Substitutions in a nanobody designed against a Vibrio flavodoxin family protein

Target, a flavodoxin family protein from an unclassified Vibrio (possibly a single domain of it): MAKKLVIINGSYRNKKTCDSVGKHVKTQVVLDEKDVHVHEIVLRKLNIKYCTNCKVCMHKKNNFVSSCPIFDDMRYVIDIIESADALILISPTIGGSATAVFKTFLERLAFYHYWPQGDKAPKLLAKRPIEKSLCIATSAAPSILSVFFDTHRQLSRAAKVLGCRKIRKVTIGSCYDDRKAGIAVIDRRLCSAINWLLT

Starting nanobody, numbered sequentially along the chain: EVQLVESGGGLVQAGGSLRLFCAASGFDIEYYWMAWLRQAPGKRREWVALIFLRGDAWYADSVKDRFTISRDNAKNTVSLQMNSLKPEDTAIYFCARVEVREPDLWGQGTQVTVSS

A model of the two together, with the target as the first chain:
Amino acid sequence: MAKKLVIINGSYRNKKTCDSVGKHVKTQVVLDEKDVHVHEIVLRKLNIKYCTNCKVCMHKKNNFVSSCPIFDDMRYVIDIIESADALILISPTIGGSATAVFKTFLERLAFYHYWPQGDKAPKLLAKRPIEKSLCIATSAAPSILSVFFDTHRQLSRAAKVLGCRKIRKVTIGSCYDDRKAGIAVIDRRLCSAINWLLT
Amino acid sequence: EVQLVESGGGLVQAGGSLRLFCAASGFDIEYYWMAWLRQAPGKRREWVALIFLRGDAWYADSVKDRFTISRDNAKNTVSLQMNSLKPEDTAIYFCARVEVREPDLWGQGTQVTVSS
Repeated sequence: MAKKLVIINGSYRNKKTCDSVGKHVKTQVVLDEKDVHVHEIVLRKLNIKYCTNCKVCMHKKNNFVSSCPIFDDMRYVIDIIESADALILISPTIGGSATAVFKTFLERLAFYHYWPQGDKAPKLLAKRPIEKSLCIATSAAPSILSVFFDTHRQLSRAAKVLGCRKIRKVTIGSCYDDRKAGIAVIDRRLCSAINWLLT
Repeated sequence: EVQLVESGGGLVQAGGSLRLFCAASGFDIEYYWMAWLRQAPGKRREWVALIFLRGDAWYADSVKDRFTISRDNAKNTVSLQMNSLKPEDTAIYFCARVEVREPDLWGQGTQVTVSS
């Protein structure tokens, strides 16, 4: 059976840096690994409603997406992710953080938690692990400045909630002109991270 | 070269049973939601059953408890077991591959006719 790689693309704009990164991942997987199936989910193309903070999904000690009363494309996304052997999470940095569409997805992962009445904080429930994941943040700023951004905190939080054990992070900076500034950096750094993810 | 081919349709008396098969080629069904839909004469195509990646399923209320969808990822096939058939089940039945919430690939369909 082929290894299942799922890519969650949290970008707003079609055919820009994040989409190019997703295409590069797919190309490298094909060239380097014959037996890997890649499924890319582009969040901007889905109907995923905001979490309403109703907490209904957290009252029972379970982690089923159906515990959320909102019926939308989250059901499809979660079914795909829970079949994955490896996960990639991608977001551009917008105003110092992940996109609103990625944050919407992250908030809708509340059903993985148990928060009975009287407890001070939710408890993340155990699930079948995903051994390796890769968080990819893009930024117009040089990649060294990424330490000041919250994008990777949000990406890695989603990876942890989704059951990822080993989480690596790549920042692709200087993306104000992705045809010129980022291509060589994407190839070298991204290639190394993808190799790690699939071994 | 990507296609779905349905088979197993035919004429059956009310109360009878029939099993439909769908063979996929050019792609692996294990990565997709798969479905059966049907179209009765003069009516719009309607959802019958949907099977998820991990094998659980959804059924339309009109067929619930009478029909069972299943998948065989190793043989790359989907099937629909139809029991307690009624004349109103008469339709062309289509196998479909589903992306997100809509079919993106259809078979040619197989006729099921239920006589009283």

All structures and changes in binding described here were predicted by computation, and none was measured in the laboratory.

1. The first trial combined Phe52Ser in CDR2 with Val100His in CDR3. Phe52 had only grazed the target's Asp79, while Val100 had rested against its Leu46, Asp73 and Tyr76. Due to these substitutions, the predicted interaction was reinforced, and the variant became the baseline. Ser52 remained marginal, but His100 lay against the target's Ile41, Val42, Lys45 and Leu46, hydrogen-bonded to the Val42 backbone, and formed a backbone hydrogen bond with Tyr76. The binder's Tyr31 and Tyr32 engaged the target's His39, and its Trp33 settled against Asp79, while its Arg54 stopped leaning on Glu82 and its Glu99 lost a hydrogen bond to Tyr76. Histidine plausibly suited the site because its ring can both cover nonpolar surface and bond to exposed backbone, although neither substitution was tested alone.

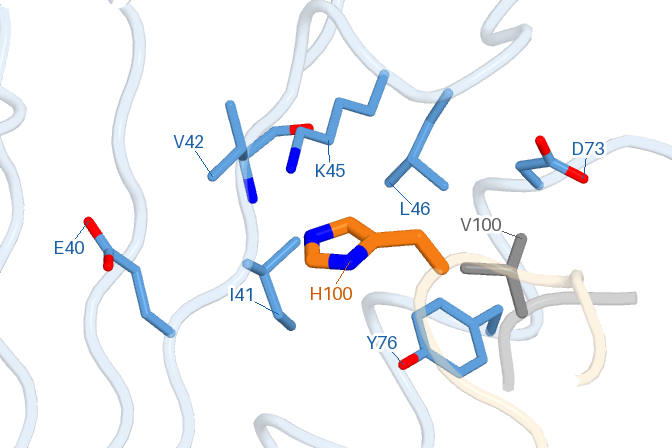
Val100His near the target's Ile41, Val42, Lys45, Leu46 and Tyr76, with the old side chain in gray, the new one in orange and target residues in blue. The close-ups each come from a single predicted structure, whose polar contacts are dashed; the text counts only contacts that most of the models share.

2. Leu53Pro altered a CDR2 residue that had lain against the target's helical Asp79 and Ile80 and made a backbone hydrogen bond to Asp79. Once it was made, the binder was predicted to grip the target far more loosely than the baseline did. No reliable binding geometry emerged. Proline lacks an amide hydrogen, constrains the loop and has less reach than leucine, so both the hydrogen bond and the side-chain fit may have suffered.

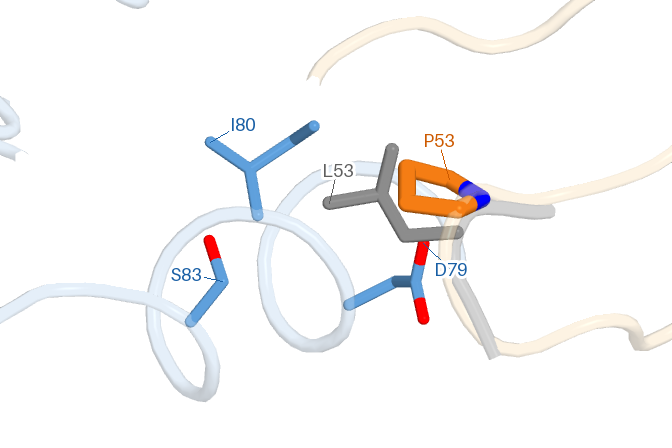
Leu53Pro, laid onto the baseline pose, near the target's Asp79, Ile80 and Ser83.

3. Leu53Ala shortened the same residue beside the target's Asp79 and Ile80. It came with Glu99Val in CDR3, where the glutamate had touched and hydrogen-bonded to the target's His39. Against the target, the variant was predicted to perform far worse than the baseline, and it could not be placed with confidence. Alanine can still donate a backbone hydrogen bond, so lost nonpolar bulk was a possible cause, but so was the removal of the acid at position 99.

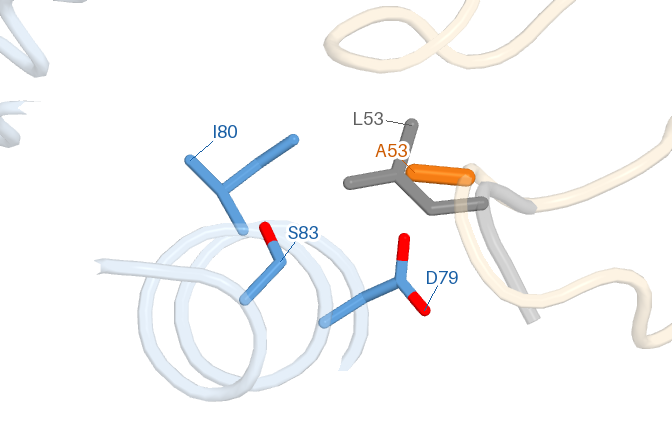
Leu53Ala near the target's Asp79, Ile80 and Ser83.

4. Trp33Tyr exchanged one aromatic residue for another in CDR1. The tryptophan had spread across the target's helical Arg75, Tyr76 and Asp79 and hydrogen-bonded to Asp79. Due to this substitution, the predicted interaction was severely undermined, leaving no dependable model of the complex. Tyrosine's smaller ring and differently placed donor probably could not cover the helix and reach the aspartate together, as the indole had.

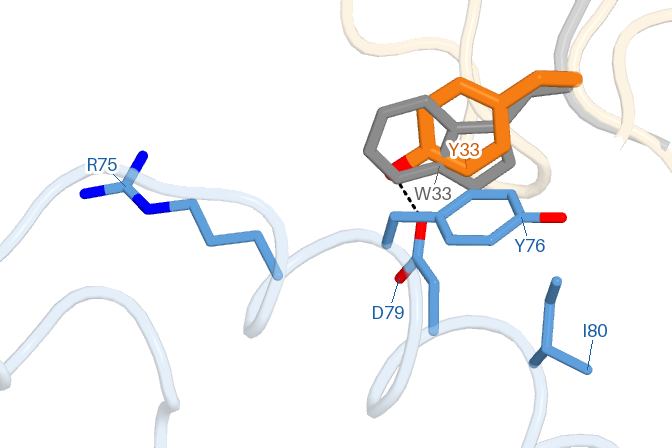
Trp33Tyr near the target's Arg75, Tyr76, Asp79 and Ile80.

5. Tyr31Met replaced a CDR1 ring that had leaned on the target's strand residues Lys4 and His37, at a position that also made a backbone hydrogen bond to His39. With methionine in place, the binder was expected to hold the target more loosely than the baseline did. Met31 kept these contacts and also lay against His39, while the binder's Asp28 gained contact and a hydrogen bond with His37, and its Glu30 met Lys4. The added contacts did not explain the decline. A flat, rigid ring may simply have fitted this surface better than a flexible chain.

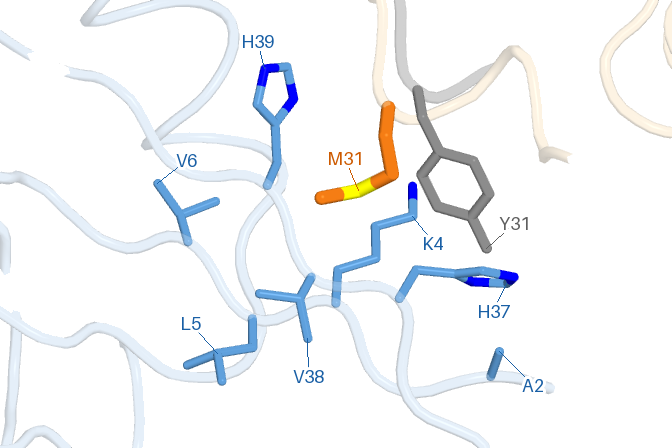
Tyr31Met near the target's Lys4, His37 and His39.

6. Glu99Leu and Arg101Met removed two charges from CDR3. Glu99 had touched and hydrogen-bonded to the target's His39, and Arg101 had rested on its Asp73 and Tyr76, forming a salt bridge with Asp73. The variant's predicted performance against the target was far worse than the baseline's. Both new side chains touched the same target residues as before, but the hydrogen bond and salt bridge were gone. Nonpolar contact apparently could not replace charge here, though the share of each substitution was unresolved.

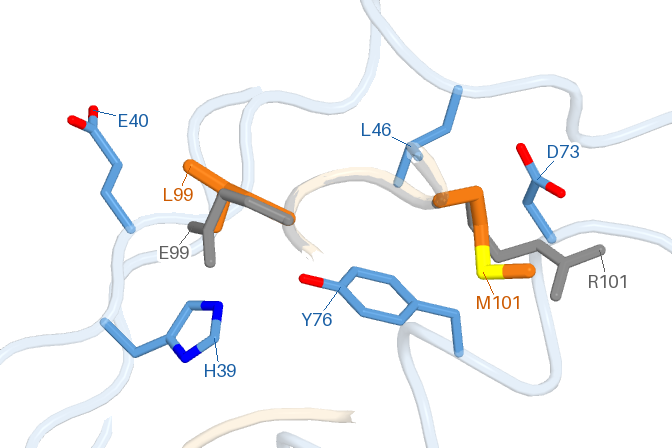
Glu99Leu and Arg101Met near the target's His39, Asp73 and Tyr76.

7. Arg54Lys in CDR2 was paired with His100Pro. Arg54 had formed a salt bridge with the target's Glu82, and His100 had occupied the site lined by the target's Ile41, Val42, Lys45 and Leu46, with hydrogen bonds to Val42 and Tyr76. Due to the pair, the modelled interaction was undermined. Lys54 kept the salt bridge, lay against Glu82 and added a backbone hydrogen bond to Asp79. Pro100, however, touched only Leu46 and Tyr76 and lost the hydrogen bonds. The binder's Tyr32 also drew away from His39, and its Arg101 from Tyr76. The contacts pointed to proline as the likelier cause, without isolating it.

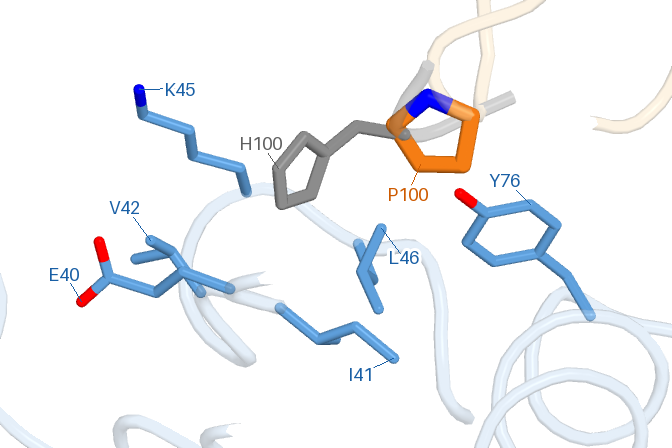
His100Pro near the target's Ile41, Val42, Lys45, Leu46 and Tyr76.

8. Tyr31Asn put a small amide in place of the ring lying against the target's Lys4 and His37. Once it was made, the binder's predicted grip was far looser than the baseline's. Asn31 hydrogen-bonded to Lys4, still touched His37 and kept the backbone hydrogen bond to His39. An exposed hydrogen bond, which must compete with water, was probably poor compensation for an aromatic face against the lysine chain.

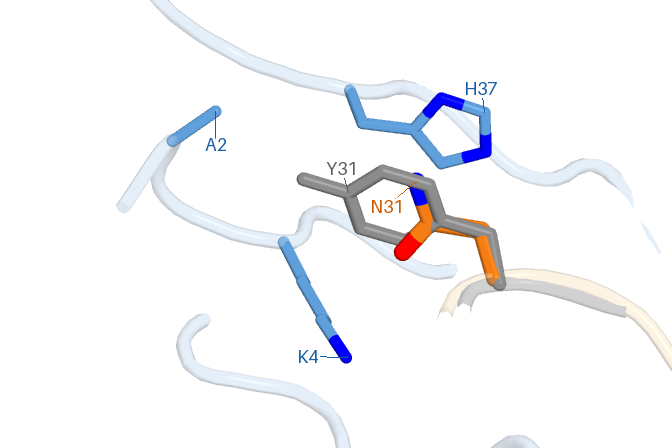
Tyr31Asn near the target's Ala2, Lys4 and His37.

9. Glu30Ile in CDR1 was combined with Glu99Asp. Glu30 had only brushed the target's Met1 and Lys4, whereas Glu99 had touched and hydrogen-bonded to its His39. Against the target, this variant was predicted to perform better than the baseline, and both substitutions were carried forward. Ile30 had no persistent contact with the target, and Asp99 only skimmed His39 and Tyr76, so the contacts did not account for the gain. The glutamate's bond to His39 was evidently dispensable in this setting. Unlike valine and leucine, aspartate preserved the negative charge, which may have mattered.

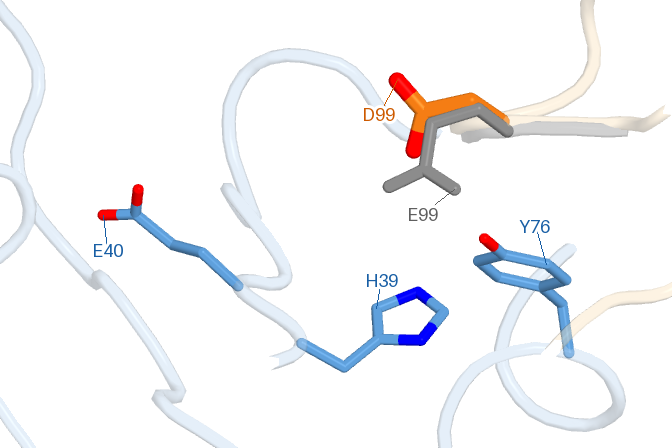
Glu99Asp near the target's His39, Glu40 and Tyr76.

10. Val98Glu placed an acid at a CDR3 position that had scarcely reached the target's Tyr76. Due to this substitution, the predicted interaction was reinforced, and the variant became the new baseline. Glu98 was just as peripheral, and the binder's Tyr32 lost its close contact with the target's His37 and His39. Direct contacts offered no explanation, although an effect on loop shape or charge distribution was conceivable.

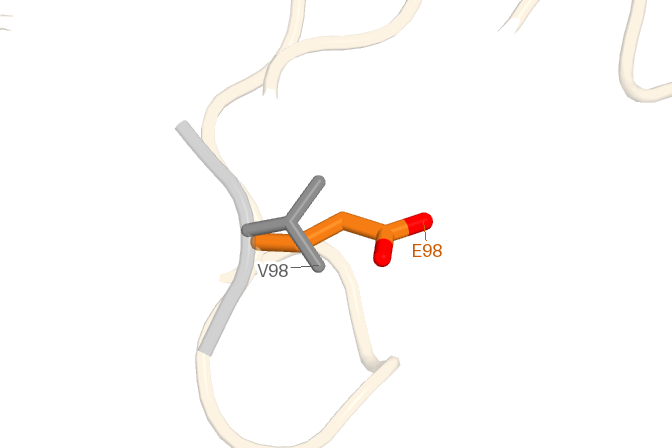
Val98Glu, with no target residue close enough to be drawn.

11. Tyr31Lys and Leu53Trp changed the residue resting on the target's Lys4 and His37 and the one resting on its Asp79 and Ile80. Once both were made, the binder was predicted to grip far more loosely than the baseline did, and its position on the target became uncertain. Lys31 gave up the ring and brought like charge toward Lys4, while tryptophan may have been too large for leucine's place. Either could have been responsible.

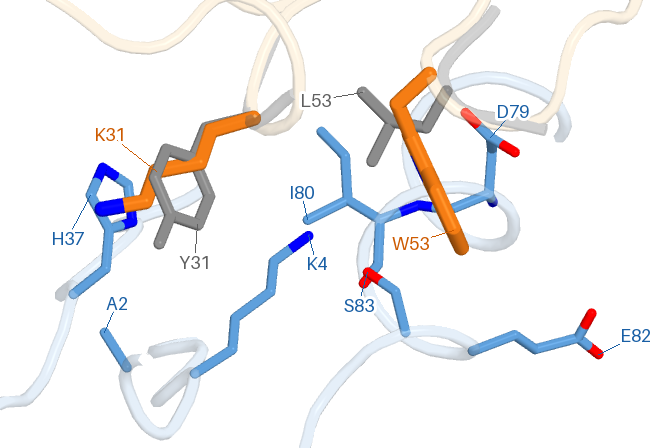
Tyr31Lys and Leu53Trp, laid onto the baseline pose, near the target's Lys4, His37, Asp79 and Ile80.

12. Tyr31Arg was a single substitution of the tyrosine beside the target's Lys4, His37 and His39. Against the target, the variant was computed to perform far worse than the baseline, with no trustworthy bound arrangement. Arginine's planar tip apparently could not stand in for an aromatic ring, and repulsion from Lys4 may have added to the cost.

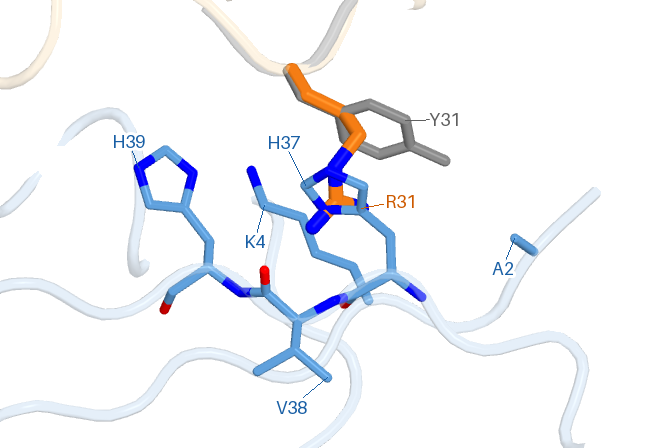
Tyr31Arg, laid onto the baseline pose, near the target's Lys4, His37 and His39.

13. Tyr32Gln in CDR1 accompanied His100Tyr. Tyr32 had made only glancing contact with the target's His37, while His100 had nestled against its Ile41, Val42, Lys45 and Leu46 and bonded to Val42 and Tyr76. Due to these substitutions, the predicted interaction was greatly undermined, and no convincing complex was obtained. The longer tyrosine may have been unable to reproduce histidine's bond to the Val42 backbone, though Tyr32 might also have been supporting its own loop.

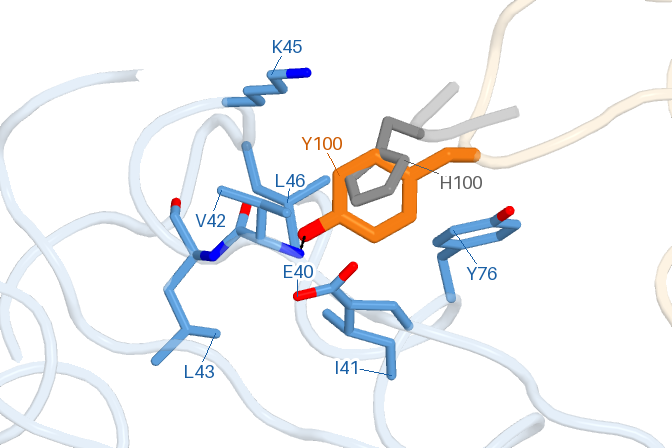
His100Tyr near the target's Ile41, Val42, Lys45, Leu46 and Tyr76.

14. Tyr31Trp enlarged the ring lying against the target's Lys4 and His37. Once it was made, the binder was expected to grip about as tightly as the baseline did, and tyrosine was retained. Trp31 reproduced both contacts and the backbone hydrogen bond to His39. Set beside methionine, asparagine and arginine, this suggested that the site favored an aromatic face and did not require tyrosine's hydroxyl.

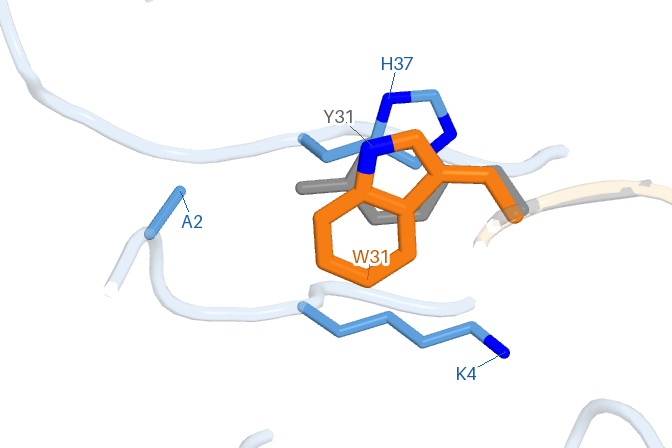
Tyr31Trp near the target's Ala2, Lys4 and His37.

15. Leu53Tyr and Arg101Phe introduced two aromatic rings. Leu53 had lain against the target's Asp79 and Ile80, and Arg101 had paired with its Asp73 while resting on Tyr76. Against the target, the variant was predicted to perform far worse than the baseline, and its docking was unresolved. Phenylalanine, like methionine earlier, could form no salt bridge, and tyrosine may have fitted poorly in leucine's place. The two effects could not be separated.

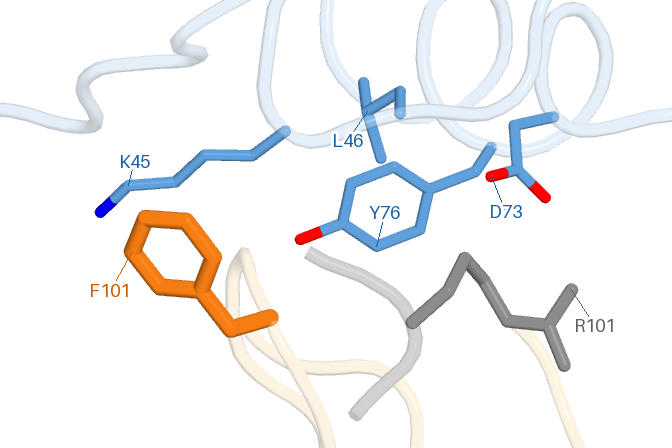
Arg101Phe, laid onto the baseline pose, near the target's Lys45, Leu46, Asp73 and Tyr76.

16. Ser52Lys and Arg54Lys placed two lysines in CDR2. Ser52 had sat at the fringe of the target's Asp79, and Arg54 now formed salt bridges with both Asp79 and Glu82. Due to the pair, the modelled interaction was severely undermined, and no binding mode could be assigned with confidence. Lys54 had kept a salt bridge in trial 7, so crowding by Lys52 was one possibility. Another was that lysine spanned neighboring acids less well than arginine's broad guanidinium group.

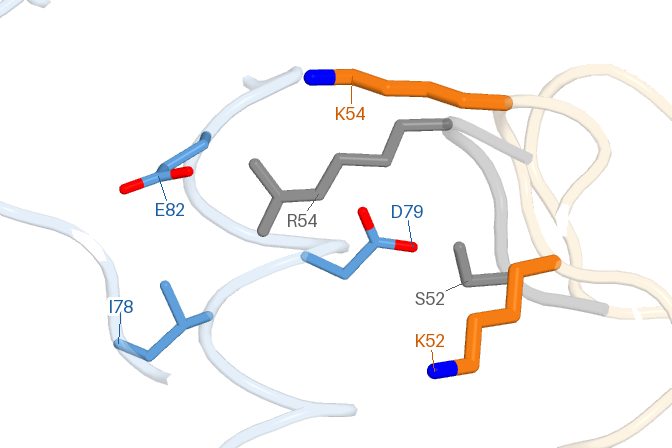
Ser52Lys and Arg54Lys near the target's Ile78, Asp79 and Glu82.

17. Tyr31Ser and Leu53Pro replaced the ring against the target's Lys4 and His37 and the leucine against its Asp79 and Ile80. Once they were made, the binder was predicted to hold the target far more loosely than the baseline did, again without a reliable placement. Proline alone had produced such a loss in trial 2, so serine's contribution could not be judged.

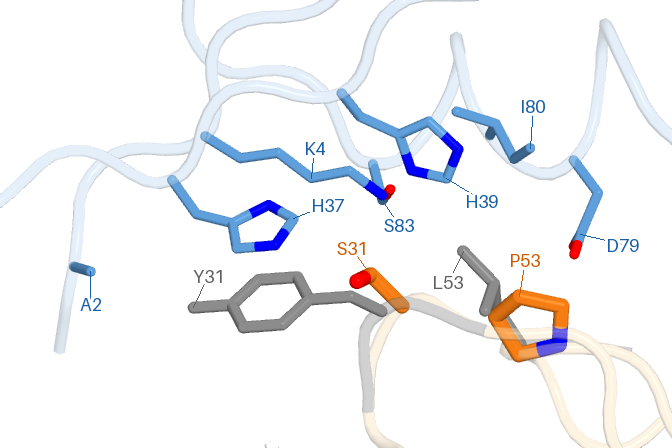
Tyr31Ser and Leu53Pro, laid onto the baseline pose, near the target's Lys4, His37, Asp79 and Ile80.

The best design was the baseline set in trial 10, carrying Glu30Ile, Phe52Ser, Val98Glu, Glu99Asp and Val100His. It was predicted to bind far better than the starting nanobody, with a confidently modelled interface.

Final sequence: EVQLVESGGGLVQAGGSLRLFCAASGFDIIYYWMAWLRQAPGKRREWVALISLRGDAWYADSVKDRFTISRDNAKNTVSLQMNSLKPEDTAIYFCAREDHREPDLWGQGTQVTVSS

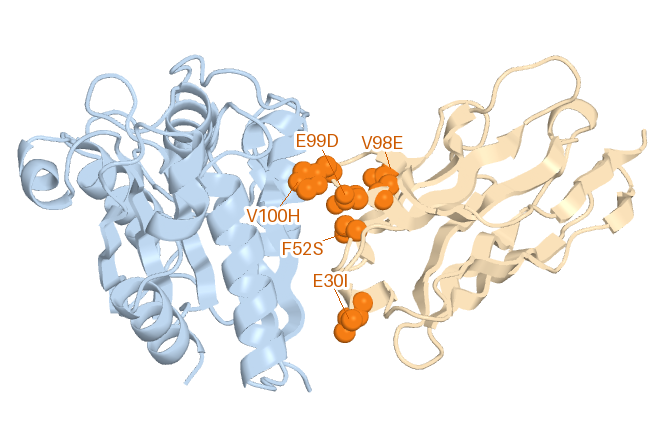
The whole final complex, with the target in pale blue, the binder in pale orange and the side chains that differ from the start as orange spheres.

The predictions favored a binder that engaged both the target's acidic helix and the strands beside it. Along the helix, they favored tryptophan at binder position 33, covering Arg75, Tyr76 and Asp79, and leucine at 53, against Asp79 and Ile80 with its backbone free to hydrogen-bond. The target's acids were met by binder arginines, Arg54 at Asp79 and Glu82 and Arg101 at Asp73. On the strands, the predictions favored tyrosine or tryptophan at binder position 31 against Lys4 and His37, and histidine at 100, bonding to the Val42 backbone beside Ile41, Lys45 and Leu46. The binder's Trp58 also rested on the target's Phe71, but was never varied.

Single substitutions argued against a nonaromatic residue at binder position 31, tyrosine at 33 and proline at 53. Paired ones argued, less decisively, against resizing Leu53, replacing His100, removing the charge at 99 or 101, or putting lysines at 52 and 54. The favored Ile30, Ser52, Glu98 and Asp99 touched the target little or not at all, so the margins of the interface offered room for predicted gains that direct contacts did not explain.